# Varying an antibody Fv against the RelE toxin

The target is the RelE toxin of a RelE/RelB toxin-antitoxin system from Alphaproteobacteria.

Target sequence: MHAVIETNAYLSAAKDAGMSDHERTAVVDMIAANPQIGEIMPGCGGARKLRFAKPGKGKSGGYRVISYFAGDDIPVFLLTVFGKGEKVSLSQGERNALAALTKTLRSTL

Starting antibody, numbered sequentially along each chain: VH: QVQLVQSGAEVKKPGASVKVSCKAFGYTFTDYYIHWVRQAPGQGLEWVGWILPENGGTNYAQKFQGRVTMTRDTSISTAYMELSRLRSDDTAVYYCARYDILTDSLDIWGQGTMVTVSS VL: DIQMTQSPSSVSASVGDRVTIACRASESKNIEVNWYQQRPGKAPQLLIYADDILHSGVPSRFSGSGSGTDFTLTINSLQPEDFATYYCQQSTGLPWTFGGGTKLEIK

Co-folded model of the target and the binder:
């Protein structure tokens, strides 16, 4: 299992999105088992987006988790999360902020 | 305004190649995947593959592997799809479409390029 | 590969009718579906994404629903401009796959 770090920004976003402790644990377990899961987000420094369905919920709901995988010897970082349909675009500023964060994470490790 | 504009119709012989262009307007070309989808006359939609203009990475449907090449020129915001060793059943309208990773959808489509392969 | 089975293949209806189009996925795990409208001679246009979210500018008479393997597109109070072919598409895994289409004809 790969190590996973929930950043402070991620924890704040998870609270705002209404993620339960069980849901947070399930996301961590899924990423730990498959650290490169998700699709590359263009312009975001190599961050990836993956979909996480709410356990036991019907046809609505779910989350989009933004993660960063830097290498096999480095933990996967969870950067932010939002609910399904809550975000339909990223501004250039938001893309630049994610890219700067991934660069900082690479350089401090 | 956001749009994708494709090159004009092509008529080809079996065994030839065709290269279709797709020029992006009104948005940052490198911020979105470009997918290619084709539609044979009177038929449904078939996914061909995608290119990520940011790095040139591609993914092709297995059916087209070895015959399709997707490229881009970021200096003119243009994606290309080249299909080689054409057969009569490659006759179709070829669409490029912008993939929005946040919505997981093809939100902007080009007008389509008719490619006719006939003897 | 995830296969999408769409039904019916065609339907005739009158202006003002309610029409429902079905789409079924060959797998049940984490399926999300988009819907596209294609008017005769035109490129497809995004109508609904993430099962049930209307794309910007799409009239509220369109709605999507579904979960697991079964998804539907509903058109309430059918209008003349809704004469088109409708496609579902799974966005869950590569290769992206589309349903076979439903041609909606106005009586």
């Amino acid at each position: 299992m790969h190590a996973v770090i929930e950043t402070n920004a991620y924890l704040s976003a998870a609270k705002d999105a209404g993620m339960s402790d069980h849901e947070r644990t399930a996301v961590v377990d899924m990423i730990a088992a498959n650290p490169q899961i998700g699709e590359i987000m263009p312009g975001c420094g190599g961050a990836r987006k993956l979909r996480f369905a709410k356990p036991g919920k019907g046809k609505s709901g779910g989350y989009r988790v933004i993660s960063y995988f830097a290498g096999d010897d480095i933990p996967v970082f969870l950067l932010t999360v939002f609910g399904k349909g809550e975000k339909v675009s990223l501004s250039q500023g938001e893309r630049n902020a994610l890219a700067a964060l991934t660069k900082t994470l690479r350089s401090t490790l | 305004q956001v749009q994708l504009v494709q090159s004009g119709a092509e008529v080809k012989k079996p065994g030839a190649s065709v290269k279709v262009s797709c020029k992006a307007f009104g948005y940052t070309f490198t911020d979105y995947y470009i997918h290619w989808v084709r539609q044979a006359p009177g038929q449904g939609l078939e996914w061909v593959g995608w290119i990520l203009p940011e790095n040139g990475g591609t993914n092709y449907a297995q059916k087209f592997q070895g015959r399709v090449t997707m490229t881009r020129d970021t200096s003119i915001s243009t994606a290309y799809m080249e299909l080689s060793r054409l057969r009569s059943d490659d006759t179709a309208v070829y669409y490029c479409a912008r993939y929005d990773i946040l919505t997981d959808s093809l939100d902007i489509w080009g007008q389509g390029t008719m490619v006719t392969v006939s003897s | 590969d995830i296969q999408m089975t769409q039904s019916p293949s065609s339907v005739s209806a009158s202006v003002g009718d309610r029409v429902t189009i079905a789409c079924r996925a060959s797998e049940s795990k984490n399926i999300e579906v988009n819907w596209y409208q294609q008017r005769p001679g035109k490129a497809p246009q995004l109508l609904i994404y993430a099962d049930d979210i209307l794309h910007s500018g799409v009239p509220s008479r369109f709605s999507g629903s579904g979960s697991g393997t079964d998804f539907t597109l509903t058109i309430n109070s059918l209008q003349p401009e809704d004469f088109a072919t409708y496609y579902c598409q799974q966005s869950t895994g590569l290769p992206w796959t589309f349903g076979g289409g439903t041609k909606l004809e106005i009586k």

Every structure and every effect on binding described here comes from computation, not from an experiment.

Design 1. Heavy Asp104, in CDR-H3, forms salt bridges with target Lys49, Arg51 and Arg64, though it also sits near the like charge of target Glu39. Could heavy D104L give a tighter hold than the starting antibody, our first reference? Result: No, the predicted hold is looser. The antibody shifts to a different pose, with the leucine against target Arg51, Phe52, Ala53 and Gly58. Pairing with the basic cluster probably matters more than escaping the nearby acid.

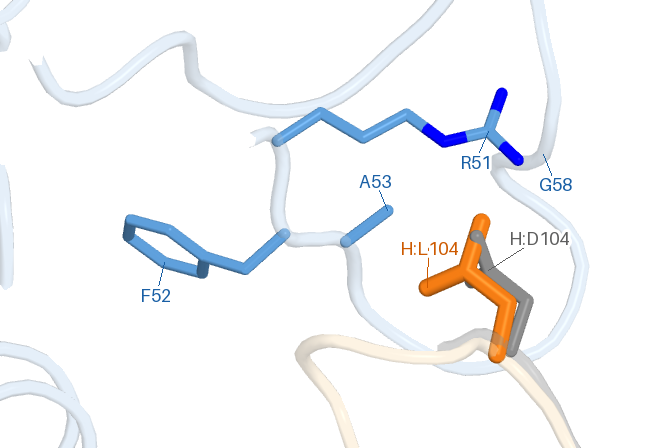
Heavy D104L with target Arg51, Phe52, Ala53 and Gly58, the old binder laid onto the new pose (old side chain gray, new one orange, target residues blue). Only one of the repeated predictions is pictured each time, with dashes for its possible hydrogen bonds; a bond that most other predictions lack is treated as absent in the text.

Design 2. Heavy Tyr33, in CDR-H1, hydrogen-bonds to the backbone of target Ile40 and rests on target Pro42. Does heavy Y33G improve recognition of the target? Result: No, predicted recognition is far worse. The variant cannot be placed reliably on the toxin. Glycine removes both the ring and the hydroxyl and may loosen the loop, so this swap alone cannot say which change matters.

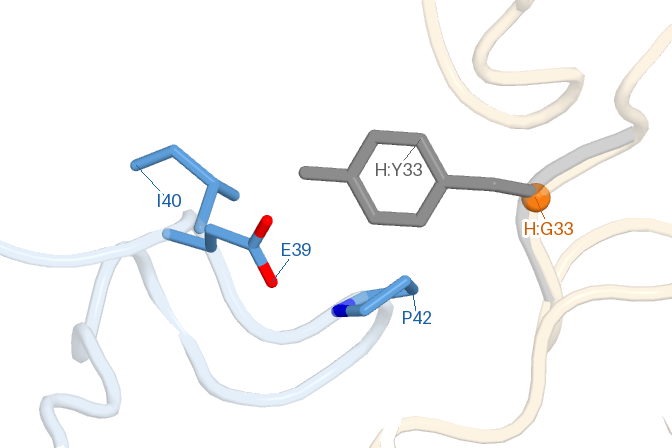
Heavy Y33G laid onto the earlier design's pose, with target Glu39, Ile40 and Pro42.

Design 3. Light Asp51, in CDR-L2, makes a salt bridge with target Lys84. Should light D51Q be considered a gain-of-binding variant? Result: No, it is predicted to lose binding by a wide margin. No dependable pose emerges. Glutamine can still hydrogen-bond, but it is neutral and longer, which suggests that this lysine is better met by a short, charged partner.

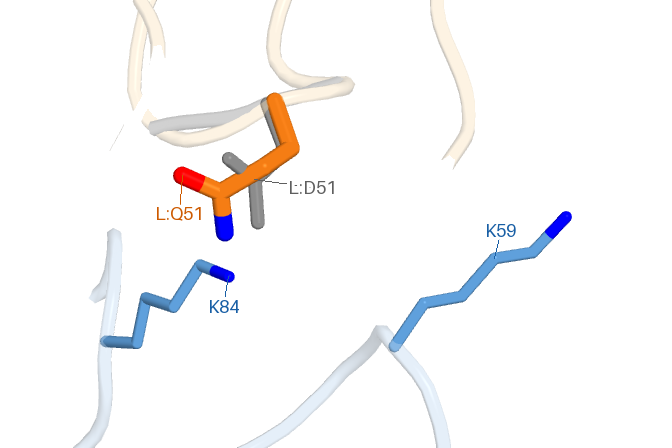
Light D51Q laid onto the earlier design's pose, with target Lys59 and Lys84.

Design 4. Heavy Y33M puts a flexible, hydrophobic side chain where the tyrosine meets target Ile40 and Pro42. Does it leave the antibody binding better or worse than the reference? Result: Far worse, by prediction. The placement of the antibody is again uncertain. Hydrophobic bulk alone apparently cannot stand in for a flat ring tipped with a hydrogen-bonding group.

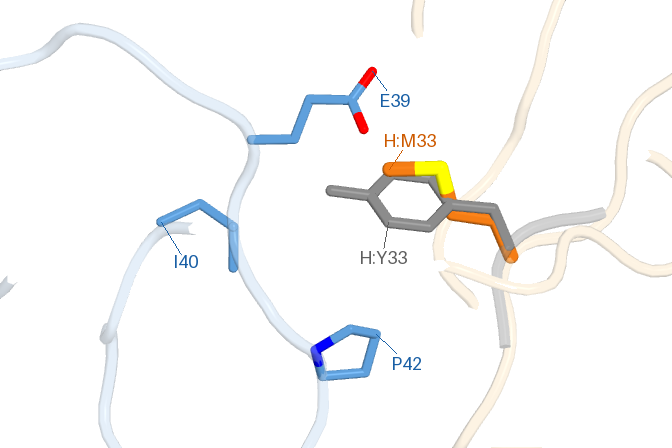
Heavy Y33M laid onto the earlier design's pose, with target Glu39, Ile40 and Pro42.

Design 5. Heavy D104Y sets an aromatic ring in place of the acid that pairs with target Lys49, Arg51 and Arg64. Could this swap tighten the hold? Result: No, the computed hold is much looser. The model finds no convincing way to seat the antibody. Tyrosine can stack against arginine, but like leucine it gives up the negative charge, and its larger size may also crowd the site.

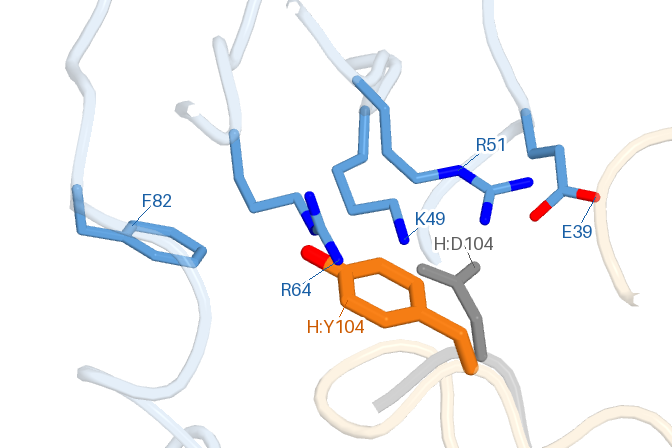
Heavy D104Y laid onto the earlier design's pose, with target Glu39, Lys49, Arg51, Arg64 and Phe82.

Design 6. Heavy Y33F keeps the ring that lies on target Pro42 and drops the hydroxyl that bonds to the backbone of target Ile40. Does it confer improved recognition? Result: No, modelled recognition worsens sharply. Even this small swap leaves the pose in doubt. Since the side chains differ only by the hydroxyl, its hydrogen bond looks like an important anchor.

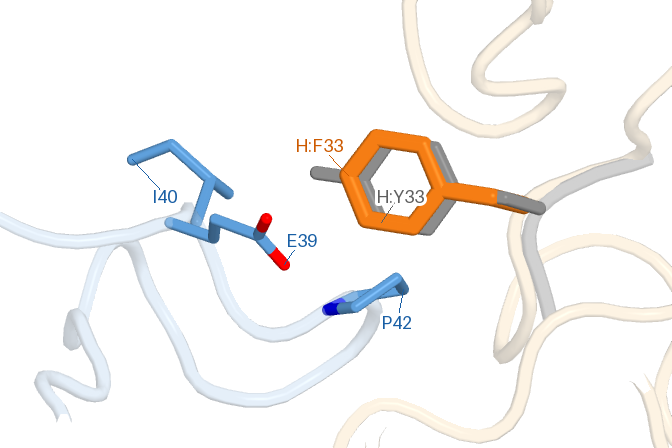
Heavy Y33F with target Glu39, Ile40 and Pro42.

Design 7. Heavy Asp100, in CDR-H3, only grazes target Val88. Does heavy D100E count as a gain-of-binding variant? Result: Yes, the predicted gain is large, and this design becomes the reference. The glutamate lies against target Val88 and Ser89. Elsewhere, the backbone of heavy Asp31 gains a hydrogen bond to target Arg95, and light Ile53 meets target Lys84. The charge is unchanged, so the likely benefit is reach: an extra methylene lets the side chain settle against this target loop.

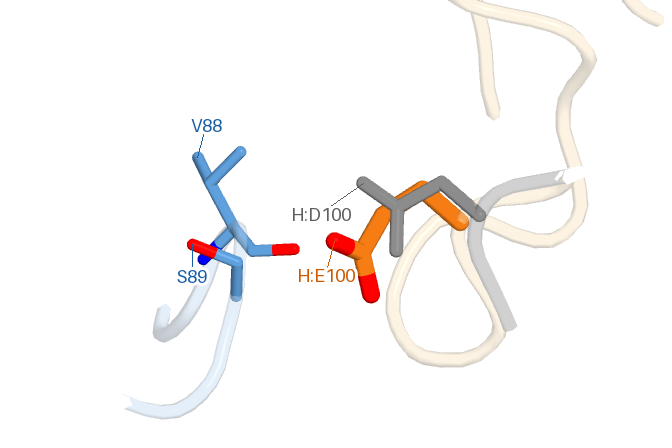
Heavy D100E with target Val88 and Ser89.

Design 8. In the new reference, heavy Tyr33 rests on both target Ile40 and Pro42 and keeps its bond to the Ile40 backbone. Is binding better or worse with the larger ring of heavy Y33W? Result: Predicted binding is far worse. Tryptophan still touches target Pro42 but loses Ile40. Other contacts go too: heavy Leu52 leaves target Ile40, heavy Tyr99 loses its hydrogen bond to target Glu39, and heavy Asp31 loses its backbone bond to target Arg95. Together with the glycine, methionine and phenylalanine swaps, this suggests that the site needs a hydroxyl held just where tyrosine holds it.

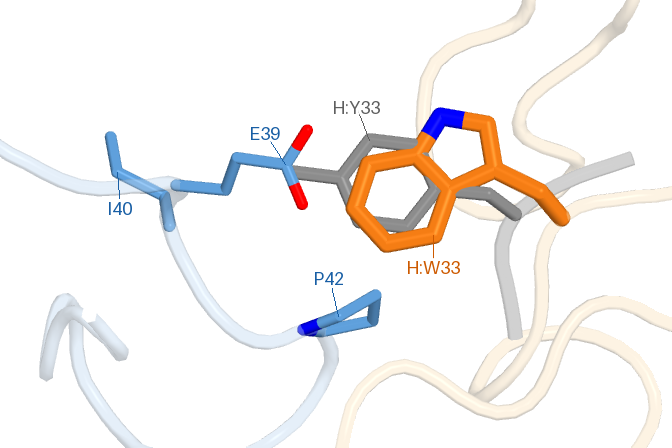
Heavy Y33W with target Glu39, Ile40 and Pro42.

Design 9. Heavy Tyr32, in CDR-H1, brushes target Pro42, Ser89 and Arg95. Could heavy Y32D, which puts an acid near that arginine, give a tighter hold? Result: No, a looser hold is predicted. The aspartate makes only faint contact with target Pro42 and Arg95, and no salt bridge forms. Such light contacts do not explain the loss, though the ring may help support its own loop.

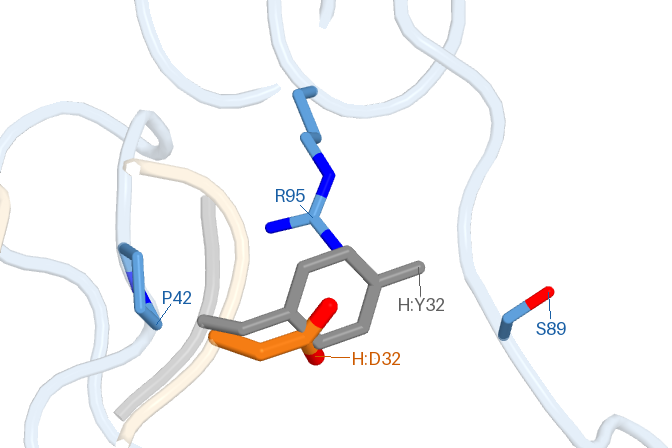
Heavy Y32D with target Pro42, Ser89 and Arg95.

Design 10. Light Leu94, in CDR-L3, has no consistent contact with the toxin. Does light L94Y improve recognition? Result: Yes, predicted recognition improves, and the swap joins heavy D100E in the reference. The tyrosine leans on target Glu39 and hydrogen-bonds to it. Its length and polar tip probably let it engage an acid to which leucine offers little.

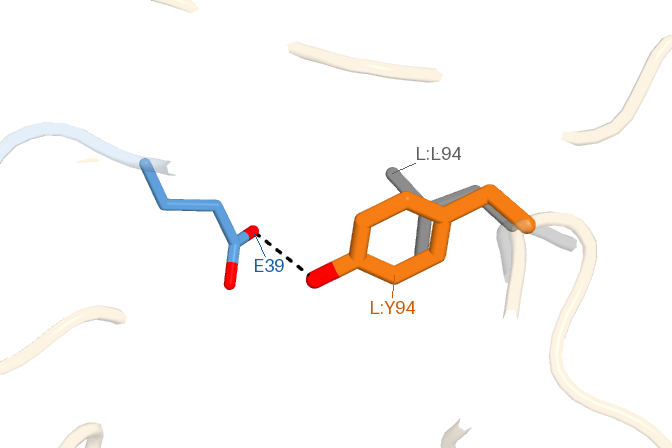
Light L94Y with target Glu39.

Design 11. Light Y94G removes the side chain that now bonds to target Glu39 and makes the loop more flexible. Is this a gain-of-binding variant? Result: No, it is expected to lose binding. Glycine makes no lasting contact with the target. Heavy Tyr99 also stops resting on target Glu39, and heavy Leu102 comes away from target Phe82. With both leucine and glycine ranking below tyrosine, the direct contact with target Glu39 is the likeliest explanation.

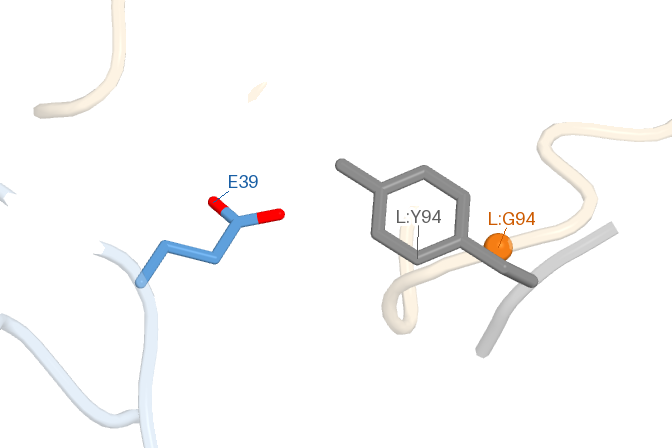
Light Y94G with target Glu39.

Design 12. Light Thr92, in CDR-L3, just skims target Arg51. Does light T92G bind better or worse than the reference? Result: Neither; predicted binding looks about equal, and the reference stands. Glycine is just as marginal a contact. The backbone of light Asn30 gains a hydrogen bond to target Arg51 and light Ser67 meets target Gly58, while heavy Asp104 no longer presses against that arginine. The threonine side chain seems to contribute little.

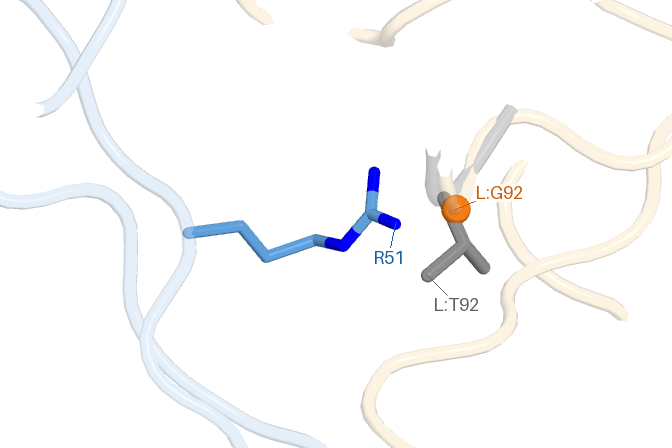
Light T92G with target Arg51.

Design 13. Heavy Asp31, in CDR-H1, lies against target Arg95, forming a salt bridge with its side chain and a hydrogen bond with its backbone. Could heavy D31T tighten the hold? Result: No, the modelled hold stays similar, so the swap is not kept. Threonine gives up the salt bridge but retains the packing and the backbone bond. Heavy Tyr32 and Glu100 gain hydrogen bonds to target Ser89, and heavy Leu102 reaches target Met41. Either the charge matters little here or these new contacts make up for it.

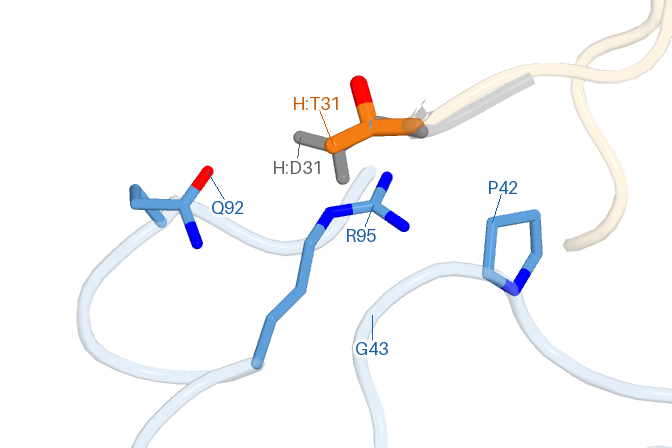
Heavy D31T with target Pro42, Gly43, Gln92 and Arg95.

Design 14. Light T92S trims a methyl group from the threonine that lightly touches target Arg51. Does it confer better recognition? Result: No; predicted recognition is essentially unaffected, and threonine stays. The serine and the backbone of light Asn30 both hydrogen-bond to target Arg51. However, light Ser91 loses its bonds to that arginine, and heavy Asp104 sits less snugly against it. The arginine appears to trade partners for no net benefit.

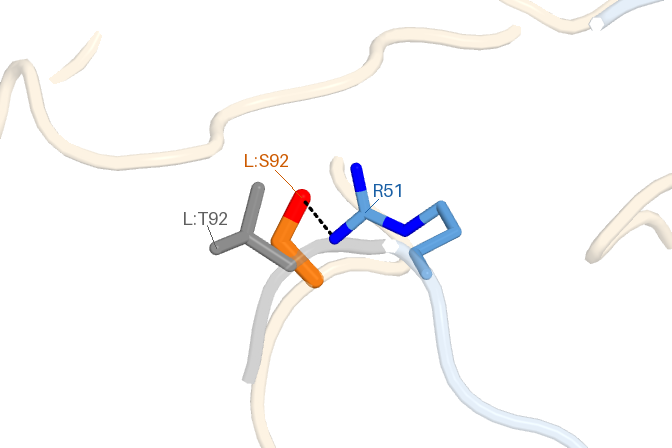
Light T92S with target Arg51.

Design 15. Light Ala50, in CDR-L2, sits against target Lys84. Should light A50E be considered a gain-of-binding variant? Result: No, the computed effect is about neutral, and the reference is unchanged. The glutamate lies along target Arg64, forms a salt bridge with it and hydrogen-bonds to the backbone of target Gly85. In exchange, its contact with target Lys84 goes, and target Arg51 loses its packing with heavy Asp104 and a hydrogen bond to light Ser91. The gains and losses plausibly cancel.

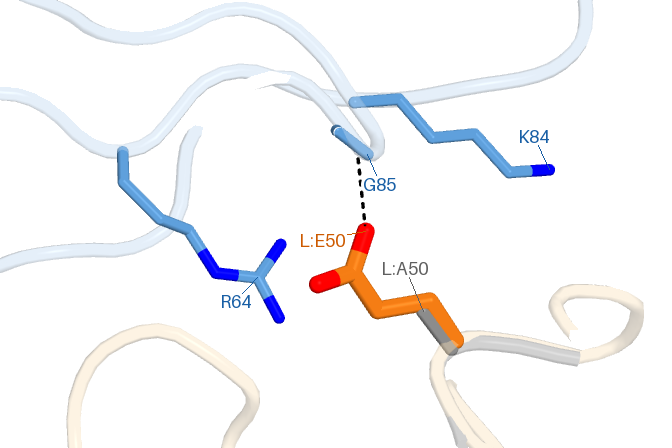
Light A50E with target Arg64, Lys84 and Gly85.

The best design overall is design 10, carrying heavy D100E/light L94Y. It is predicted to bind far better than the start, and its interface is modelled with confidence.

Final sequence: VH: QVQLVQSGAEVKKPGASVKVSCKAFGYTFTDYYIHWVRQAPGQGLEWVGWILPENGGTNYAQKFQGRVTMTRDTSISTAYMELSRLRSDDTAVYYCARYEILTDSLDIWGQGTMVTVSS VL: DIQMTQSPSSVSASVGDRVTIACRASESKNIEVNWYQQRPGKAPQLLIYADDILHSGVPSRFSGSGSGTDFTLTINSLQPEDFATYYCQQSTGYPWTFGGGTKLEIK

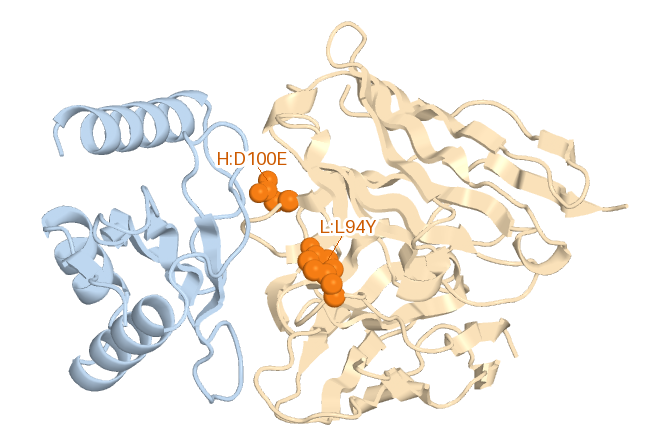
The whole final complex, with the target pale blue, the binder pale orange and the side chains from heavy D100E/light L94Y as orange spheres.

So what does this target want from a binder? The predictions favor acids facing its basic residues. Heavy Asp104 pairs with target Lys49, Arg51 and Arg64, and light Asp51 pairs with target Lys84. Light Glu32 also bridges to those arginines, although no swap tests it.

They also favor tyrosines along the target loop from Glu39 to Pro42, where a ring can pack while its hydroxyl makes a hydrogen bond. Heavy Tyr33 does this at target Ile40, and light Tyr94 at target Glu39. At heavy position 100, glutamate is preferred to the shorter aspartate, apparently because it reaches target Val88 and Ser89. Beside it, the untested heavy Ile101 and Leu102 supply hydrophobic packing, the first around target Met41 and the second against target Phe82 and Lys87 to Leu90.

The predictions argue against neutral replacements for heavy Asp104 or light Asp51, against even close substitutes for heavy Tyr33, and against aspartate at heavy position 32 or glycine at light position 94. Heavy position 31 and light positions 50 and 92 tolerate the swaps tried, but each new contact there comes with the loss of an existing one, and predicted binding stays about the same.